# A minibinder on the helical surface of a Ruegeria Hint protein

The binder covers a surface made of two helical stretches and their neighbouring loops on a Hedgehog/Intein (Hint) domain-containing protein from Ruegeria. The surface is largely nonpolar, with some acidic side chains and exposed backbone. The 75-residue binder meets it with its first and third helices.

Target sequence: MPGTSYVKISGSNAGSSPYTDYITCFGPGTRIDTDDGDVDVQNLAKGQRVWTRDGGLQPILWIGTTEVHGFGPFAPVVIEASAIGNTHELVVSQQHRILIQSPATDMLFGSSEVFVAAKHLCGLPGVSIRETDRITYTHFMFDRHHIVRSNGALTESYYYGDIAKNALSSPQRAEILALFPSVEDINTAFQHTAVATIGAQEASVLRAYL

Starting binder: MSKATPAQRRYRDRQIDNFIRWSREYGMPDALEELRRRLAAVDDYDEQWEVFLDVREKYVPEAIRQYDRRRGRRR

This is the structural model for those sequences.
Amino acid sequence: MPGTSYVKISGSNAGSSPYTDYITCFGPGTRIDTDDGDVDVQNLAKGQRVWTRDGGLQPILWIGTTEVHGFGPFAPVVIEASAIGNTHELVVSQQHRILIQSPATDMLFGSSEVFVAAKHLCGLPGVSIRETDRITYTHFMFDRHHIVRSNGALTESYYYGDIAKNALSSPQRAEILALFPSVEDINTAFQHTAVATIGAQEASVLRAYL
Amino acid sequence: MSKATPAQRRYRDRQIDNFIRWSREYGMPDALEELRRRLAAVDDYDEQWEVFLDVREKYVPEAIRQYDRRRGRRR
């Protein structure tokens, strides 16, 4: 039977396990810079040391995959090689944050670099949404939000601050929550994203200068 | 006519301050004079914001050229 209901949460959520349409993750073909060279994101494992721009080599604390039908908000953004300085085609979910570094970001927003969700880069040459029947997305997380290199582009790791709205399974959410036994650890590690994030309207303005 | 919330006002003021900052830093007195002149021509804060956006759009390309010159880059 297709469409078997996933986990029911007893008490307040009778009927179904609602997923949000918010997802921040890497698509297939993404290679991540590690201490062992470029590694396909699907071959990464907990404990592997990943290069981060802002923290050096950092061990993965959590990694998970989510398989979805890649339609609507779950359709990937496809970034052709060179479109944002990436060395190879980069496939990410629409909400995945890409680091943009430019004098334009300074002139517009007062920062030489900002995070932009990949969907807000659509409109640039070589950046588009591609619907697909099925896609496997991968997320991985450190002890805090970091900037990693993926197919030559600077992009985010998983940000714990998104956990309430992200389309993770209940077991995956529980695994992540268990990693941070105290509110002080969470507040210290994830008070802010690694850099400030701009929204859709700001990104629309920025694109004219990229 | 809608009014900006306190948070929107703080955000907008920071953007205007940022424009003034780089206009001074990169020696762009025409940008500052045009902003001053055009803001003085309107009283409404929301209309002043729209004027600011128009002035910023006009001068950002020159600011980027000045940024590049200071770093030894050419376009």

The structures and binding effects described here are computed estimates, and none has been measured. Each variant is made from the running best, initially the starting binder. Residues numbered up to 75 are the binder's, and those above 100 are the target's.

## 1. Tyr11 to Phe, Arg21 to Lys, Pro61 to Leu

In helix 1, Tyr11 hydrogen-bonds to the target's Glu202 and Arg21 forms a salt bridge with Asp106. In helix 3, Pro61 rests against Tyr209. For these replacements together, the model expects binding to fall steeply. No reliable bound arrangement emerges. Phenylalanine lacks the hydroxyl that Glu202 accepts, but the loss cannot be assigned to one replacement.

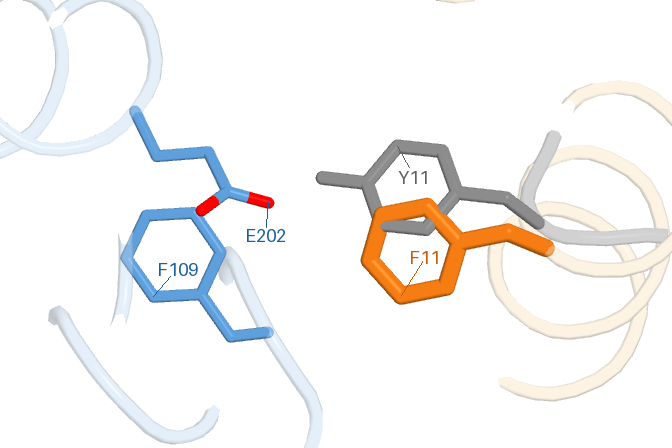
Tyr11 to Phe overlaid near Phe109 and Glu202, with the old side chain gray, the new one orange and target residues blue. Each close-up shows one of several predicted models, with close polar atoms joined by dashes; the text counts only contacts that most of the models share.

## 2. Trp22 to Tyr, Pro61 to Glu, Tyr67 to Asp

Trp22 in helix 1 lies against Met107 and hydrogen-bonds to its backbone. Pro61 meets Tyr209, and Tyr67 in helix 3 covers Pro103 and Met107. With the running best as the baseline, this set lowers predicted affinity.

Tyr22 touches Pro103, Asp106 and Met107 without that hydrogen bond, Glu61 only grazes the target, and Asp67 retains just Pro103. Tyr11 and Asn18 also lose their hydrogen bonds. Placing carboxylates beside nonpolar surface may contribute.

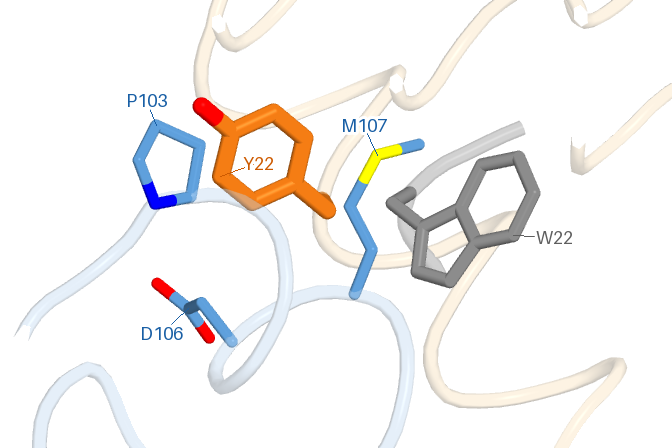
Trp22 to Tyr beside Pro103, Asp106 and Met107.

## 3. Ile64 to Phe

Ile64 in helix 3 contacts Ala104 and Tyr209. Carrying phenylalanine here, the binder forms a weaker predicted interaction than the running best. The ring additionally reaches Met107 and Leu108, but Arg21 and Asn18 lose their links to Asp106, and Tyr26 leaves Met107. The extra bulk seems to gain local packing at the expense of helix 1.

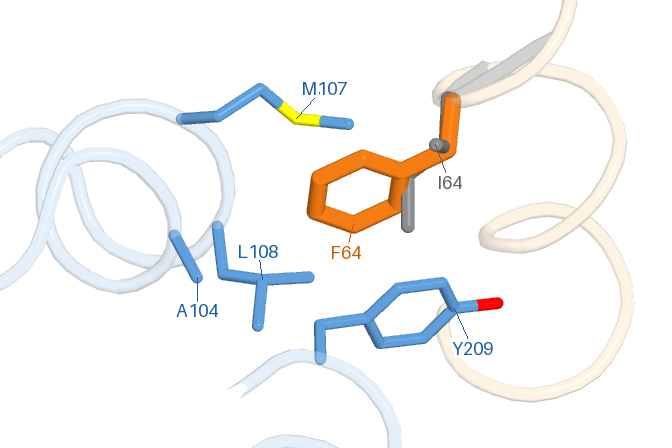
Ile64 to Phe among Ala104, Met107, Leu108 and Tyr209, with the old binder overlaid on the new pose.

## 4. Asn18 to His

Asn18 in helix 1 hydrogen-bonds to the backbone of Asp106 and Met107. For histidine, the model expects a large drop in binding. The binder's placement becomes uncertain, perhaps because the larger ring cannot reproduce the amide's bonds with the rest of the interface unchanged.

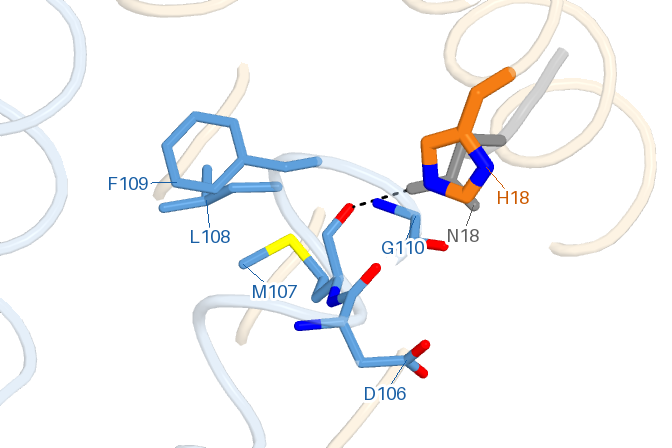
Asn18 to His beside the target stretch from Asp106 to Gly110.

## 5. Val60 to Ala

Val60 in helix 3 sits against Met107 and Tyr209. Alanine keeps predicted affinity near baseline and is not carried forward. It touches the same residues while the binder shifts. Tyr11 and Asn18 lose their hydrogen bonds, and Gln15 and Arg21 gain bonds to the target backbone, so gains and losses may cancel.

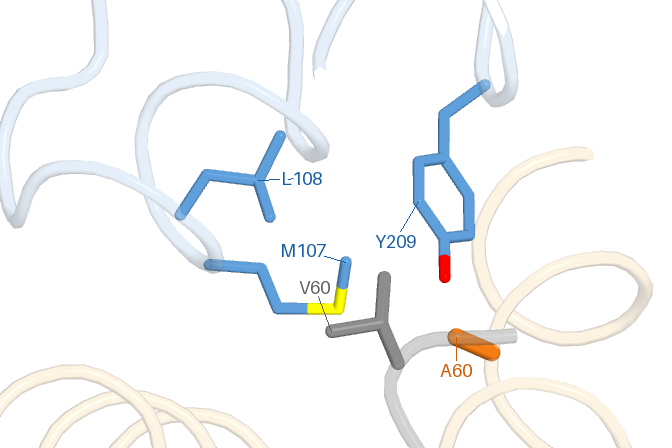
Val60 to Ala near Met107, Leu108 and Tyr209.

## 6. Asn18 to Gln, Arg56 to Val, Ala63 to Arg

Asn18 bonds to the backbone of Asp106 and Met107. In helix 3, Arg56 lies along Leu108 and bonds to its backbone, while Ala63 touches Met107. With all three replaced, the modelled interaction is far weaker than that of the running best, and no dependable complex forms. Valine has no side-chain donor, and Arg63 brings charge toward a nonpolar residue; either could matter.

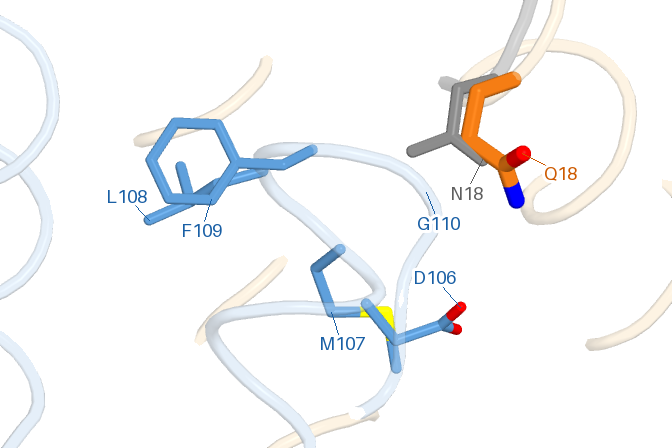
Asn18 to Gln overlaid near Asp106 through Gly110.

## 7. Tyr11 to Arg, Gln15 to Phe, Ile64 to Tyr

Tyr11 bonds to Glu202, Gln15 in helix 1 brushes Leu108 and Phe109, and Ile64 meets Ala104 and Tyr209. For this combination, the model expects binding to fall sharply. It cannot place the binder with confidence, leaving no contacts from which to separate the three effects.

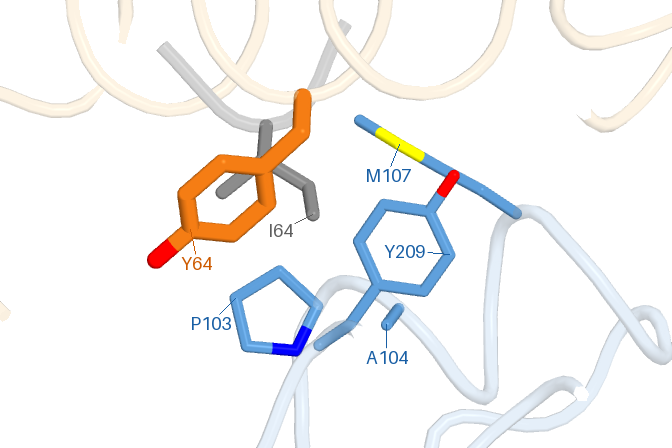
Ile64 to Tyr near Pro103, Ala104, Met107 and Tyr209.

## 8. Arg21 to Lys

Arg21 pairs with Asp106. Relative to the running best, lysine greatly lowers predicted affinity, and the binding mode is unresolved. The charge is conserved, so arginine's reach or its broad, hydrogen-bonding guanidinium group probably matters in this design. This replacement could by itself account for variant 1.

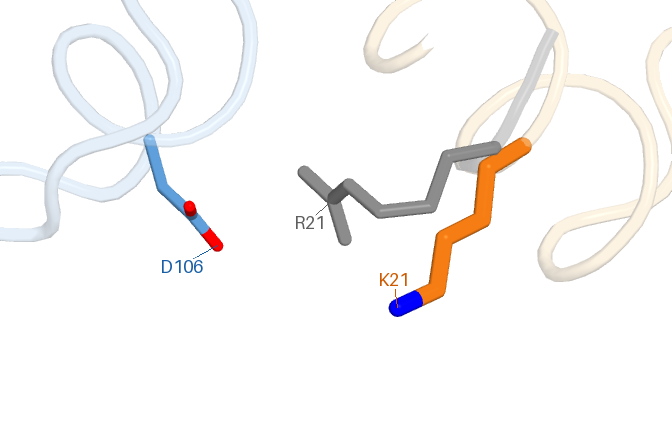
Arg21 to Lys opposite Asp106.

## 9. Asn18 to His, Arg56 to Lys, Glu57 to Ile

Asn18 and Arg56 bond to the target backbone between Asp106 and Leu108, while Glu57 in helix 3 skims Tyr209. Carrying these replacements, the binder is predicted to interact more weakly than the running best.

In a shifted pose, His18 lies against Phe109 and Gly110, Lys56 keeps the Leu108 bond, and Ile57 meets Gln201 and Val205. This packing apparently does not repay the loss of the Arg21 salt bridge and the backbone bonds from positions 18 and 22.

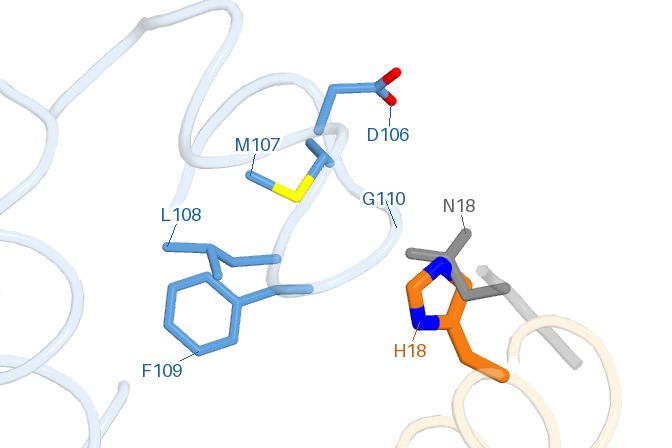
Asn18 to His alongside Asp106 through Gly110.

## 10. Tyr11 to Leu

Tyr11 offers its hydroxyl to Glu202. For leucine, the model expects much poorer binding and finds no settled arrangement. A shorter, nonpolar side chain cannot make that bond, which suggests that the hydroxyl, the ring or both help position helix 1.

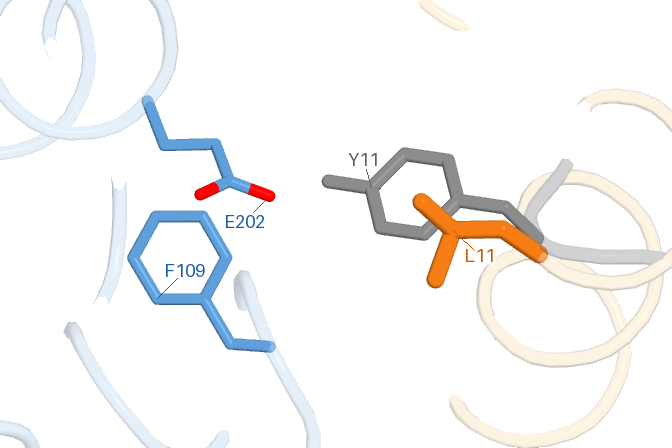
Tyr11 to Leu overlaid near Phe109 and Glu202.

## 11. Val60 to Gln

Val60 contacts Met107 and Tyr209. Against the running best, glutamine sharply lowers predicted affinity, with no trustworthy pose. Since alanine is tolerated, the likely difficulty is fitting a longer, polar side chain into a close nonpolar contact.

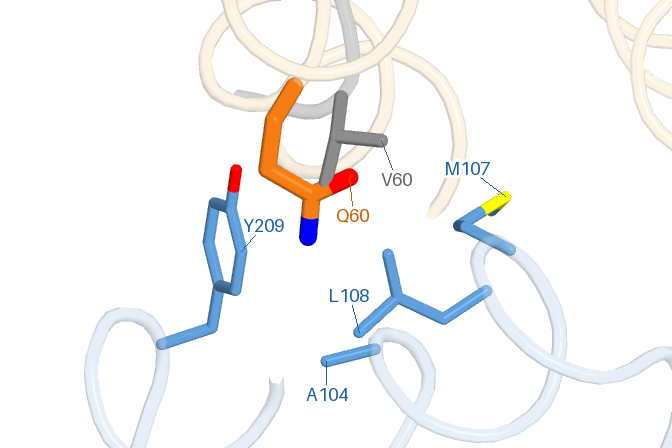
Val60 to Gln overlaid near Ala104, Met107, Leu108 and Tyr209.

## 12. Gln15 to Arg

Gln15 makes only glancing contact with Leu108 and Phe109. With arginine, the computed interaction is far weaker than that of the running best, and the docking is uncertain. So light a contact does not explain the loss, though a long, charged group may be hard to accommodate here.

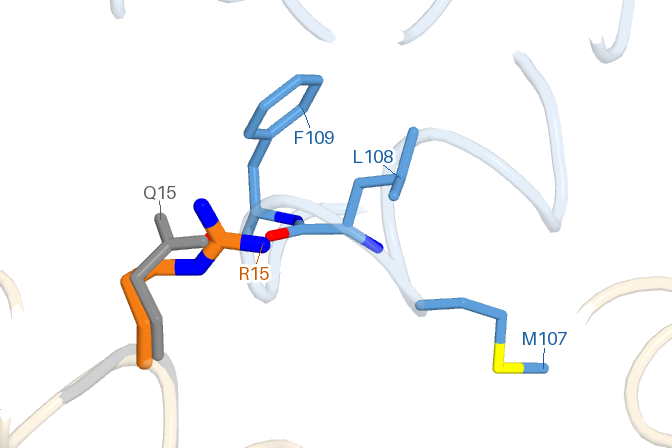
Gln15 to Arg overlaid near Met107, Leu108 and Phe109.

## 13. Arg21 to Asn

Arg21 supplies the salt bridge to Asp106. For asparagine, the model expects binding to drop steeply, and no convincing complex results. Asparagine is short and neutral. Taken with lysine, it suggests that the starting interface depends on arginine's geometry at this position.

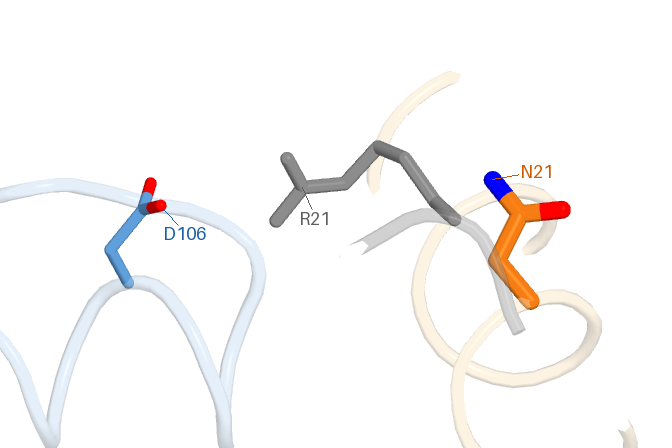
Arg21 to Asn opposite Asp106.

## 14. Asn18 to His, Ala63 to Met, Ile64 to Phe

Asn18 bonds to the backbone of Asp106 and Met107, Ala63 touches Met107, and Ile64 meets Ala104 and Tyr209. With the running best as the baseline, these replacements raise predicted affinity. The variant becomes the running best.

The binder shifts. His18 bonds to the backbone of Met107 and Gly110 and lies against Phe109 and Gly110. Met63 contacts Met107, as does Phe64, which also keeps Ala104 and Tyr209. Tyr11 gains packing against Ala196 and Glu202, and Gln15 bonds to the Phe109 backbone. The Arg21 salt bridge, the Trp22 hydrogen bond and Tyr26's contact with Met107 are lost.

His18 and Phe64 are each unfavorable alone, and Met63 is not tested separately. The gain therefore belongs to the combination, which plausibly lets both helices settle into a new fit.

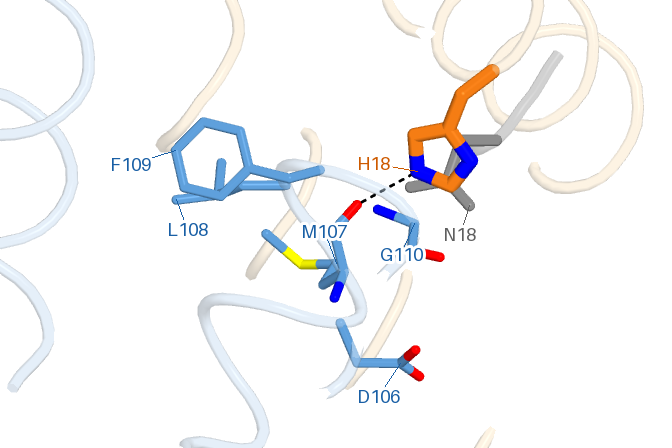
Asn18 to His next to Asp106 through Gly110.

## 15. Tyr11 to Arg

Tyr11 now rests against Ala196 and Glu202 while still bonding to the latter. Carrying arginine, the binder has a far weaker predicted interaction than the running best and no well-defined placement. Although arginine could pair with glutamate, it probably cannot reproduce the ring's packing and the hydroxyl's position.

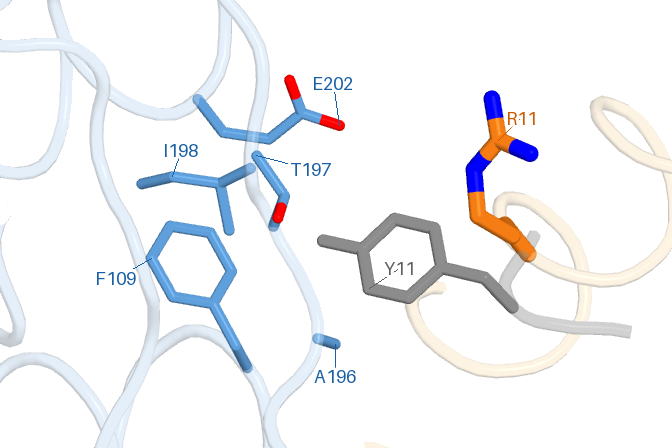
Tyr11 to Arg near Phe109, Ala196, Thr197, Ile198 and Glu202.

## 16. Tyr45 to Asp

Tyr45 in helix 3 has no persistent contact with the target. For aspartate, the model expects binding to hold about level. Asp45 is likewise out of contact, which probably explains the indifference. The running best keeps tyrosine.

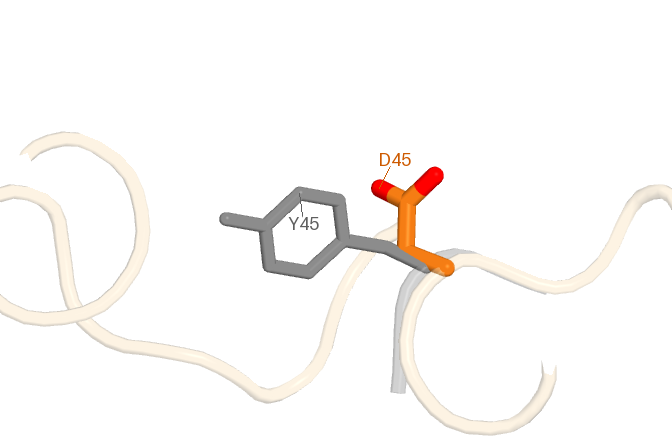
Tyr45 to Asp, with no target residue close enough to be drawn.

## 17. Val60 to Ala

In the running best, Val60 touches Leu108, Val205 and Tyr209. From this baseline, alanine raises predicted affinity and is carried forward. Ala60 retains only Tyr209, so added contact at this position does not explain the gain. A smaller side chain may let helix 3 sit more comfortably now that Met63 and Phe64 lie a turn away, which would fit its neutral effect in variant 5.

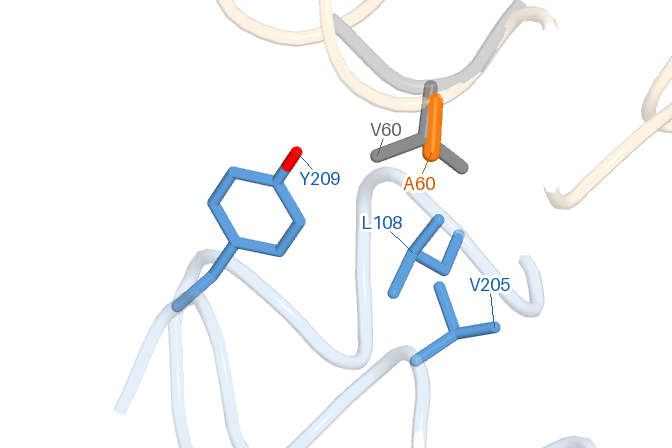
Val60 to Ala near Leu108, Val205 and Tyr209.

## 18. Tyr11 to Phe, Gln15 to Asn, Met63 to Trp

Tyr11 contacts Ala196 and bonds to Glu202, Gln15 lies against Phe109 and bonds to its backbone, and Met63 covers Met107 and Leu108. With these replacements, the modelled interaction is far weaker than that of the running best, and the pose is unreliable. The missing hydroxyl, shorter amide and bulky indole are all possible causes.

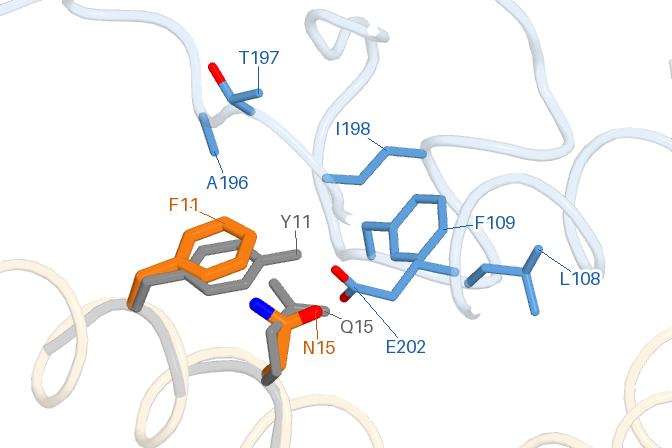
Tyr11 to Phe and Gln15 to Asn overlaid near Leu108, Phe109, Ala196, Thr197, Ile198 and Glu202.

## What the target favors

The best design overall is variant 17, carrying His18, Ala60, Met63 and Phe64. Its interface is modelled with confidence, and it is predicted to bind far better than the starting binder.

Final binder: MSKATPAQRRYRDRQIDHFIRWSREYGMPDALEELRRRLAAVDDYDEQWEVFLDVREKYAPEMFRQYDRRRGRRR

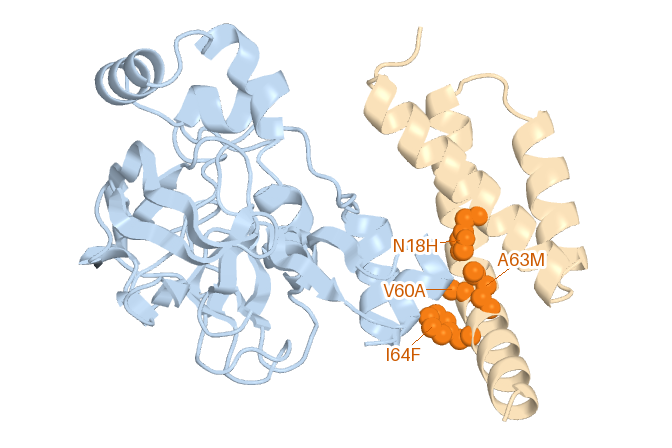
The final complex, with the target pale blue, the binder pale orange and the replaced side chains as orange spheres.

The predictions favor nonpolar cover over the target's Ala104, Met107, Leu108 and Tyr209. The binder supplies it with Trp22, Met63, Phe64 and Tyr67, and with a small side chain at position 60.

They also favor precisely placed hydrogen-bonding groups. Gln15, His18 and Arg56 engage the target backbone from Met107 to Gly110. Tyr11 and Arg56 pair with Glu202, while Glu57 and the backbone of Leu53 bond to Gln201. Many of these residues are not tested singly, so their roles rest mainly on the modelled structure.

The predictions argue against giving up tyrosine at position 11 and, in the starting design, against arginine at 15 or glutamine at 60. Arg21 is sensitive to replacement in the starting pose, although the final pose does without its salt bridge. His18, Met63 and Phe64 are best adopted as a set, since the predictions favor them together and disfavor the histidine or phenylalanine alone.